User: The target is LuxU, a phosphorelay protein from Vibrio, and the binder is a nanobody.

Target sequence: MREWINQSKIDLLAKEIGEENVPILVNIFLGELNDYQSKLVSDTVADKLGYLKEISHALKSSAASFGADRLCAKAVELDSRAKSGEMMDISLEVEHMLELLKQTHQCYSDLVH

Starting design: QLQLVESGGGLVQAGGSLRLSCTASGSAKYMGWFRQGPGKEREFVAYINLLTGSTYYADSVKGRFTISRDNAKNTLYLQMNSLKSEDTAVYYCAAFNLGNPDRFFVWGKGTRVTVSS

Here is the predicted structure of the unmutated complex.
């Protein structure tokens, strides 16, 4: 069973920046996840497919770096499909990404609180 | 290859002001400031999301410090007002390279700020 948080990645981060600074970086990550969720549900984003592709490309690296392996796997899948020109069910993909963002946010929020 | 160079540190009287600069040789999504006081661990001061302009401050500096940027010069600023003796530290610029799985942080060499009574 794949965990929501890859602790090995968190431990590497702690080694790089100091344990006491890890919550600061995690809060930056949480802010990114909140921004993505807000924009995916917002009427102010006219091109939701384009935005989904944009955040999937960004999440490949950031989710991997924080050990959010489930979110990372989805981002890699979407980024690959976008590059190949594959047609997507936008509503379904937005809904699935929103679920992953919400769950990931909860897990990382619990980690630092 | 990203390099950060801080400047603007110095000696200043309590209640005074100082502006720190950090010039980056490349791009990042986030930049910020950390500091390390004598005998203490490095601590967070402020960050800015360079894409959105959103800022975040440590409680100890809220209302006194302002982080800002000049994208044309690829330069980050920290305006420090109402300085206190506890603000004495080496201040480090940092770039958060979240999109690079090989390297999360890049640190500057630091610039020393000394606040005297």
């Amino acid at each position: 069973m794949r965990e929501w948080i890859n602790q090995s990645k968190i431990d590497l981060l702690a080694k790089e920046i100091g344990e006491e600074n890890v919550p600061i970086l995690v809060n930056i990550f949480l802010g990114e996840l909140n921004d993505y969720q807000s924009k995916l549900v917002s009427d102010t984003v006219a091109d939701k497919l384009g935005y989904l592709k944009e955040i999937s490309h960004a999440l490949k690296s950031s989710a991997a770096s924080f050990g959010a392996d489930r979110l990372c796997a989805k981002a890699v899948e979407l980024d690959s499909r976008a590059k190949s020109g594959e047609m997507m069910d936008i509503s379904l993909e937005v809904e699935h990404m929103l679920e992953l963002l919400k769950q990931t946010h909860q897990c990382y929020s619990d980690l630092v609180h | 290859q990203l390099q950060l160079v801080e400047s603007g540190g110095g000696l200043v009287q309590a209640g005074g002001s100082l502006r720190l600069s950090c010039t980056a040789s490349g791009s990042a999504k986030y930049m910020g400031w950390f500091r390390q006081g004598p005998g203490k661990e490095r601590e967070f001061v402020a960050y800015i999301n360079l894409l959105t302009g959103s800022t975040y401050y440590a409680d100890s500096v809220k209302g006194r410090f302002t982080i800002s940027r000049d994208n044309a010069k690829n330069t980050l600023y920290l305006q420090m007002n109402s300085l206190k003796s506890e603000d004495t530290a080496v201040y480090y610029c940092a770039a958060f390279n979240l999109g690079n799985p090989d390297r999360f942080f890049v640190w500057g060499k630091g610039t020393r700020v000394t606040v005297s009574s």

How does the starting design sit on the target?

Advisor: The predictions give it no reliable placement. Every structure and binding outcome here is computed, and none is backed by experiment. Residues are numbered sequentially along each chain, without an antibody numbering scheme. Each mutant is compared with the working design, meaning the best one so far.

User: What does F96→V do, at the start of the binder's CDR3 loop?

Advisor: The mutant is predicted to bind about as well as the start, which remains the working design. Neither the aromatic ring nor the small, branched valine gives a dependable pose, so there are no contacts to compare.

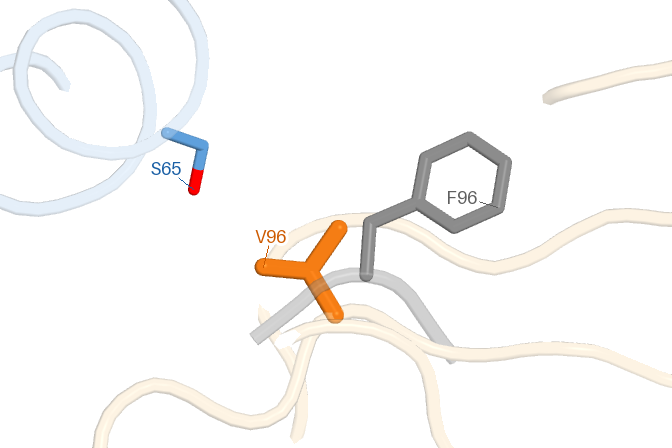
F96→V near target S65, with the old binder laid onto the new pose, the old side chain gray, the new one orange and the target blue. The close-ups each come from a single predicted structure, whose polar contacts are dashed; the text counts only contacts that most of the models share.

User: And Y47→F, at the edge of CDR2?

Advisor: This substitution is predicted to boost binding and enters the working design. The nanobody now takes a defined position, with F47 against target I28. Removing the hydroxyl plausibly suits that nonpolar neighbor, though the unplaced start leaves the reason uncertain.

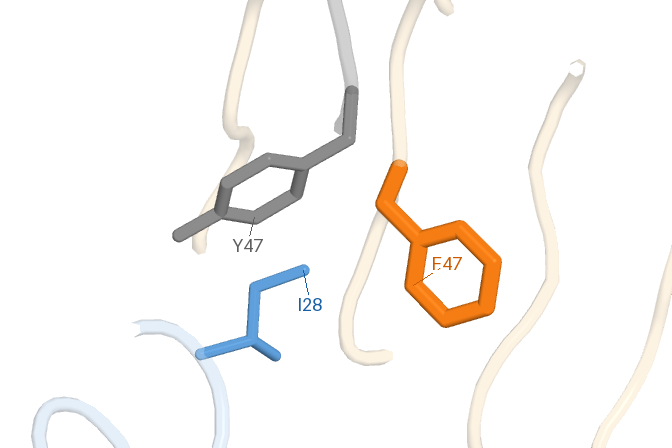
Y47→F beside target I28.

User: What about F104→S in CDR3?

Advisor: It is about level by the score, so F104 stays. The ring lies against target L13 and S65, whereas serine makes a backbone hydrogen bond to target E16. Binder F96 also picks up target S65, which may help offset the missing ring.

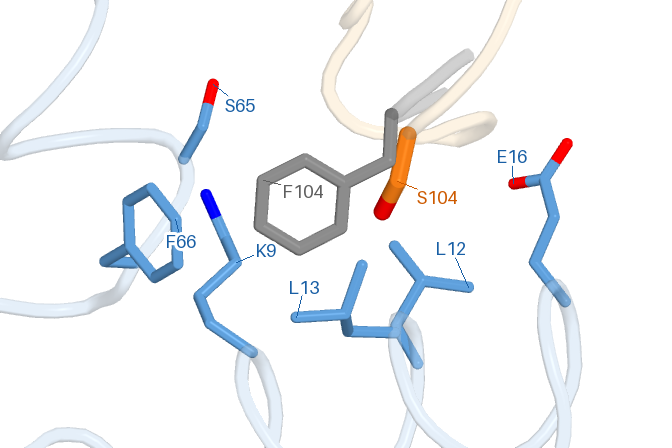
F104→S with target L13, E16, S65 and their neighbors.

User: How does R103→K fare, next door?

Advisor: Predicted binding is essentially unchanged, and R103 is kept. Arginine only grazes target E16, and lysine finds no lasting partner, so this swap of positive side chains seems peripheral. Binder F47 adds contact with target L25 without evident benefit.

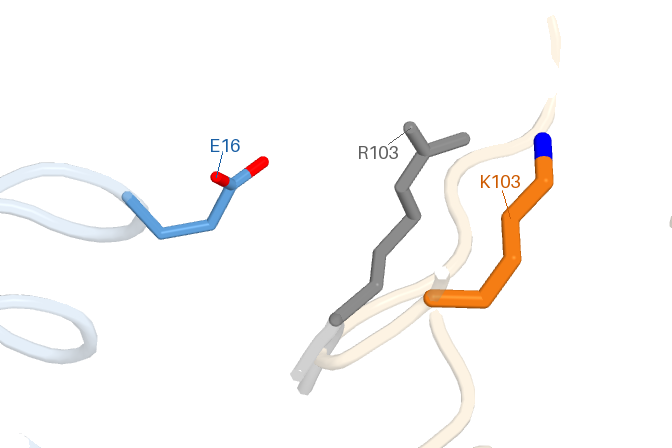
R103→K near target E16.

User: What happens with F47→Q?

Advisor: The mutant is predicted to bind far worse and is dropped. With phenylalanine against target I28 the nanobody has a defined pose, but with glutamine it cannot be placed reliably. A flexible, polar amide is probably a poor cover for this hydrophobic spot.

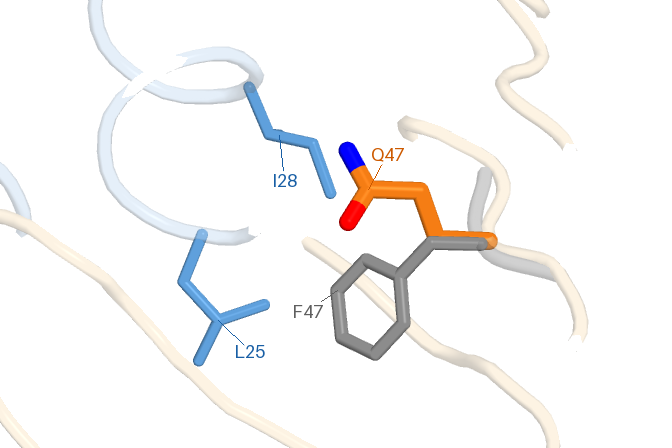
F47→Q laid onto the earlier pose, with target L25 and I28.

User: And D102→P, within CDR3?

Advisor: It is predicted to diminish binding, so D102 remains. Aspartate only brushes target K9, yet the pose becomes uncertain with proline. That faint contact explains little, but proline restricts the backbone and may disturb the loop's shape.

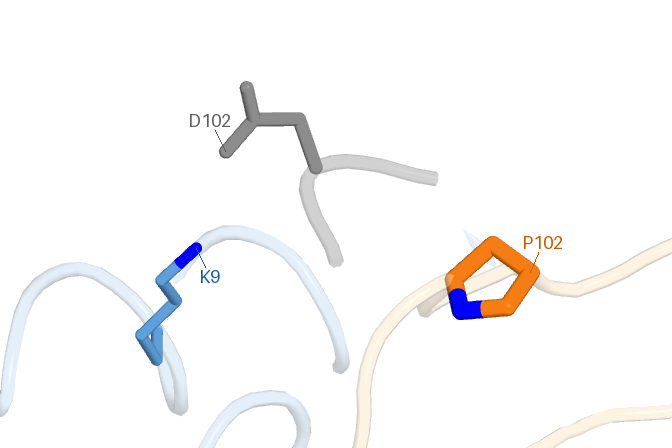
D102→P laid onto the earlier pose, near target K9.

User: What does F96→L give?

Advisor: This mutant is predicted to bind far better and becomes the working design, carrying F47 and L96. Phenylalanine touches target F66, while leucine settles against target S62 and S65. Elsewhere, binder Y30 gains target F66, binder L51 gains target Y36, and binder F34 shifts from target N21 to I17. Leucine's shape may let the whole face seat better. Valine brings no such gain, but it appears only alongside Y47, so the comparison is imperfect.

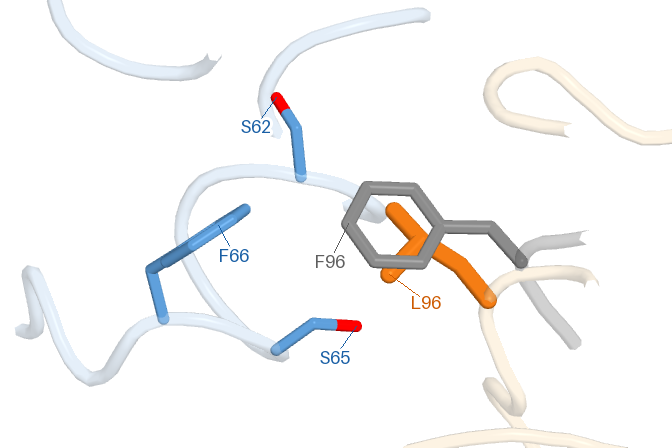
F96→L with target S62, S65 and F66.

User: How about K29→D in CDR1?

Advisor: It is far inferior by the score, and K29 stays. Lysine merely skims target H57 and S61, while aspartate rests on S61 and hydrogen bonds to it. Other contacts appear too, but binder Y30 loses target I28 and F66, and binder L51 loses target Y36. The charge reversal may shift the binder at the expense of more useful packing.

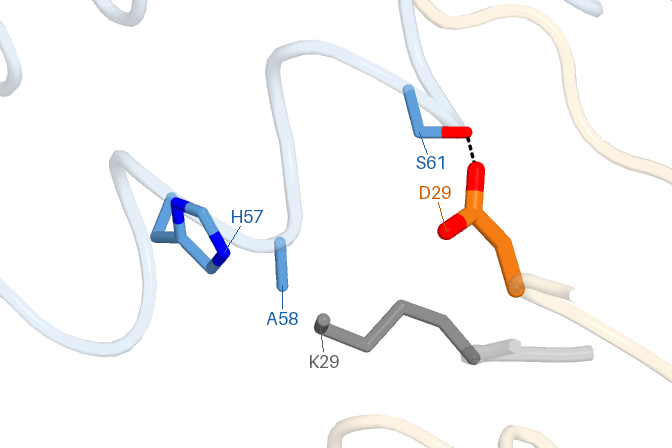
K29→D with target H57, A58 and S61.

User: What does F104→S do with L96 present?

Advisor: Now it is predicted to diminish binding sharply, so F104 is retained. The ring spans target L12, L13, S65 and F66. Serine keeps only L13 and the backbone hydrogen bond to target E16, and binder W107 loses its own bond to E16. The substitution is neutral in the earlier background, which suggests that the ring matters more once it fills this broader patch.

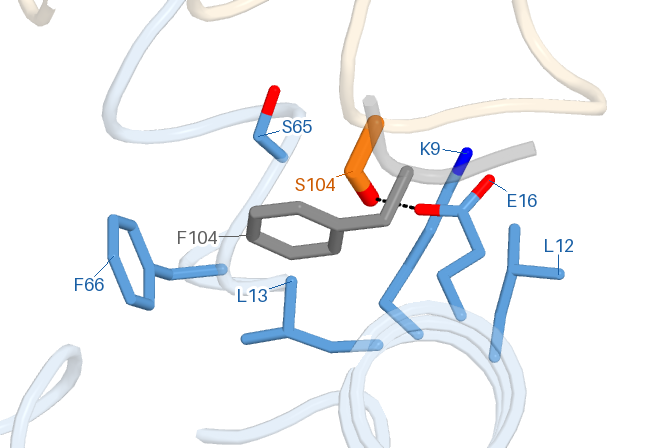
F104→S with target L12, L13, E16, S65 and F66.

User: And T52→K in CDR2?

Advisor: The mutant is predicted to bind worse and is set aside. Threonine lightly touches target D35 and Y36, and lysine forms a salt bridge with D35. CDR3 gains some contacts, but binder Y30 loses its hydrogen bond to target E32 and its packing against E32 and F66. Those losses apparently outweigh the new charge pair.

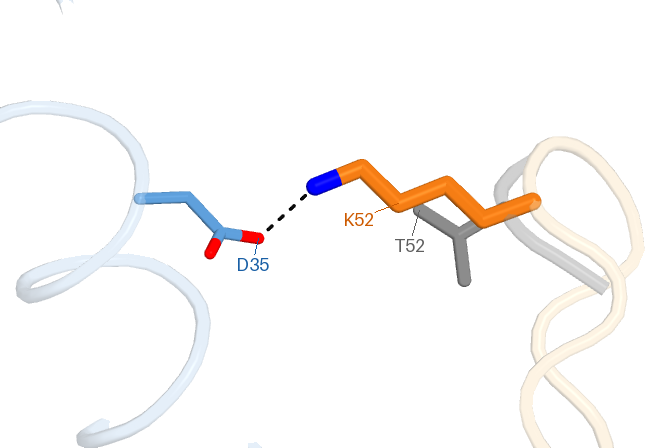
T52→K near target D35, with the old binder laid onto the new pose.

User: What about F105→V, late in CDR3?

Advisor: It is predicted to bind much worse, so F105 stays. Phenylalanine covers target L13, I17 and L25 while its backbone bonds to target E16. Valine retains only I17, and seems too short to span this hydrophobic surface.

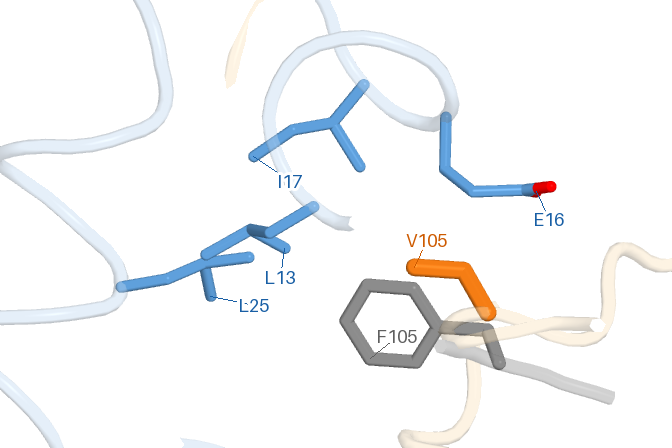
F105→V with target L13, E16, I17 and L25.

User: How does D102→K compare?

Advisor: It roughly ties by the score and is not adopted. Both side chains sit at the fringe of target L12 and E16. Since reversing the charge is tolerated, proline's earlier penalty more likely comes from its backbone constraint than from losing the acid.

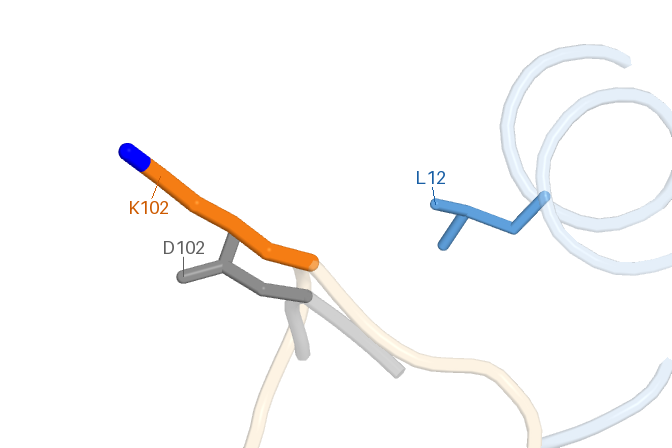
D102→K near target L12.

User: And S54→R in CDR2?

Advisor: The mutant is predicted to bind about equally well, leaving S54 in place. A hydrogen bond to target D35 becomes a salt bridge with the same residue. The cost of ordering and desolvating a long, charged side chain may cancel the added attraction.

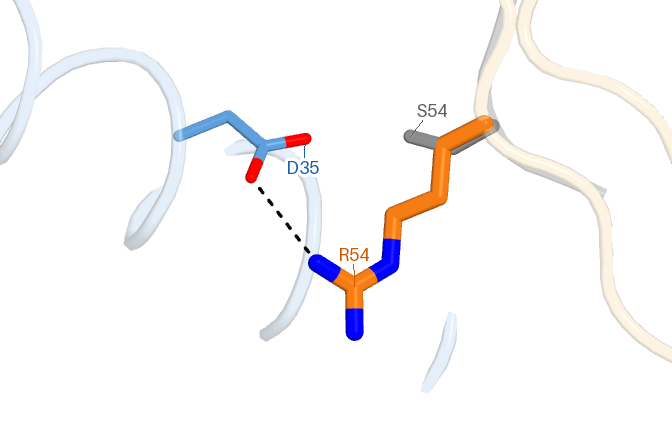
S54→R beside target D35.

User: What does F47→Y do in this working design?

Advisor: Predicted binding hardly moves, and F47 is kept. Tyrosine preserves contact with target I28 and adds L25. Binder K29, F44 and L51 gain packing, while binder Y30 loses target I28 and F66 and binder L51 leaves target Y36. These shifts seem to balance, so the hydroxyl is tolerable in this setting.

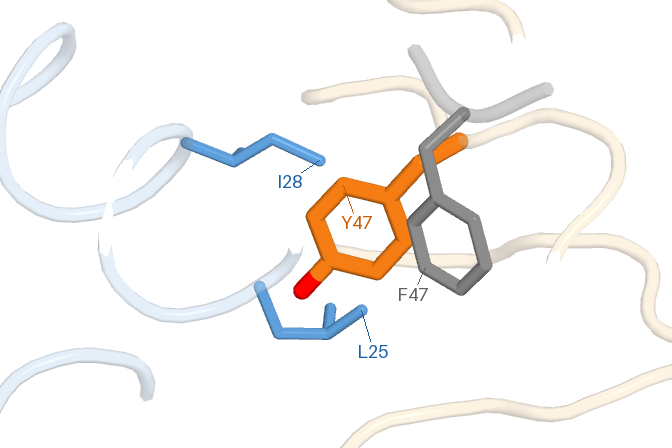
F47→Y with target L25 and I28.

User: How about Y30→R in CDR1?

Advisor: It is superior by the score, and R30 joins F47 and L96 in the working design. Tyrosine lies against target I28, E32, S62 and F66 and hydrogen bonds to E32. Arginine makes a salt bridge with E32 and hydrogen bonds to target S61, S62 and the backbone of A58. Its long reach, positive charge and multiple donors appear well matched to this oxygen-rich site. Binder N49 and T52 also engage target E32, although binder L51 loses target Y36 and E54.

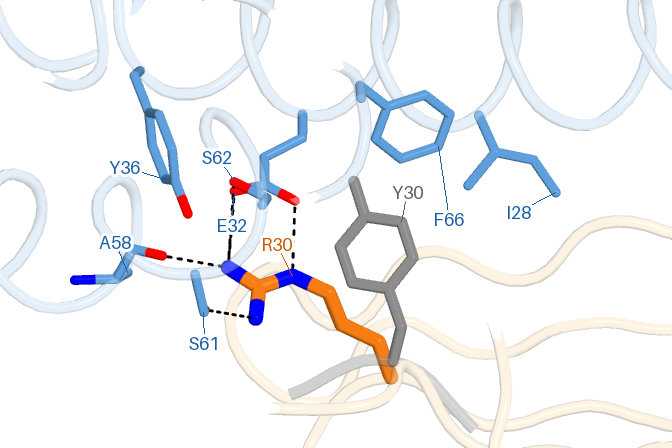
Y30→R with target E32, A58, S61, S62 and surrounding residues.

User: What does T52→Y do?

Advisor: It is predicted to diminish binding, so T52 remains. Threonine nestles against target E32 and D35, whereas tyrosine reaches target Y36 instead, and binder N49 loses its hydrogen bond to E32. Both larger replacements at position 52 disturb contacts with E32, suggesting that a compact residue fits better.

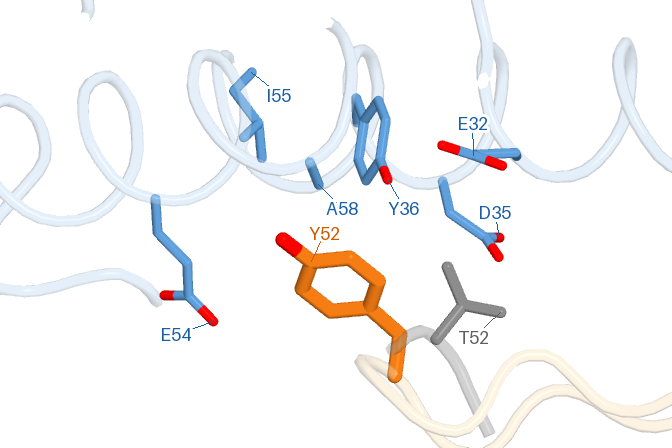
T52→Y with target E32, D35, Y36 and nearby residues.

User: And F47→Y with R30 present?

Advisor: Here the mutant is predicted to bind far worse, and F47 stays. Tyrosine still touches target I28 and adds a hydrogen bond to target E32. Binder S54 gains a bond to target D35, but binder T52 loses its packing against E32 and D35. The hydroxyl may intrude on the polar network around E32, which could explain why it is tolerated with Y30 and L96 but costly with R30.

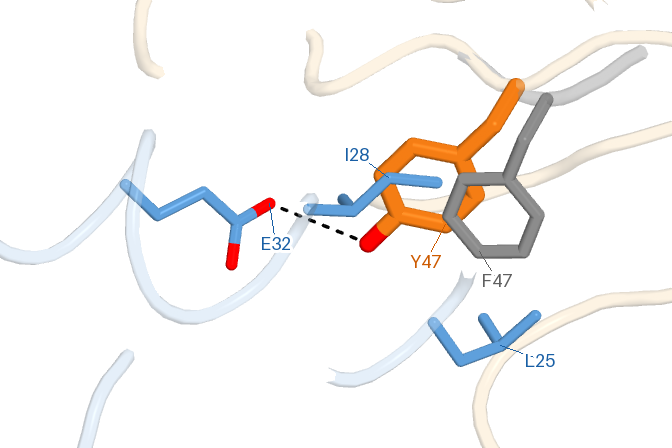
F47→Y with target L25, I28 and E32.

User: Which design ranks highest overall?

Advisor: The one combining Y30→R, Y47→F and F96→L. It is predicted to bind far better than the start, with a confidently modelled interface on the target's helices.

Final design: QLQLVESGGGLVQAGGSLRLSCTASGSAKRMGWFRQGPGKEREFVAFINLLTGSTYYADSVKGRFTISRDNAKNTLYLQMNSLKSEDTAVYYCAALNLGNPDRFFVWGKGTRVTVSS

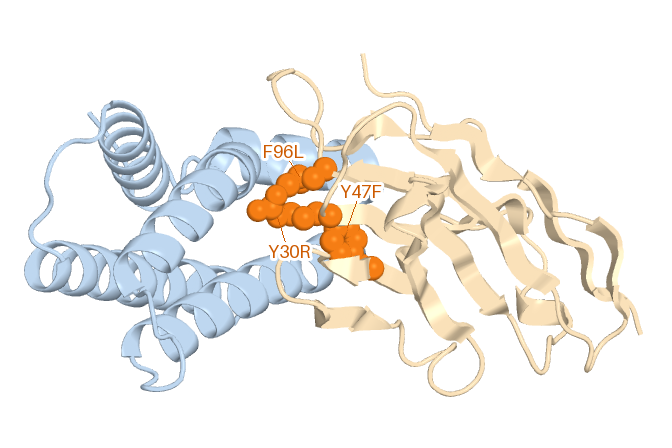
The final complex, with the target pale blue, the binder pale orange and the side chains that differ from the start as orange spheres.

User: What does this target want from a binder?

Advisor: The predictions favor hydrophobic coverage beside a well-fitted polar network. In CDR3, they favor large rings at binder F104 and F105, which together cover target L13, I17, L25 and F66 while their backbones, along with binder W107, hydrogen bond to target E16. Leucine suits binder position 96, against target S62 and S65. Phenylalanine suits position 47, sharing target I28 with binder F44 and Y56. On the polar side, arginine at binder position 30 links target E32 to A58, S61 and S62, supported by binder N49 and a compact T52.

On the binder, the predictions disfavor shrinking F104 or F105, glutamine at 47, tyrosine at 47 alongside R30, aspartate at 29, bulky residues at 52 and proline at 102. Lysine at 102 or 103 and arginine at 54 make little difference. An added hydrogen bond or salt bridge is not enough by itself to improve predicted binding, so it should be weighed against the contacts it displaces.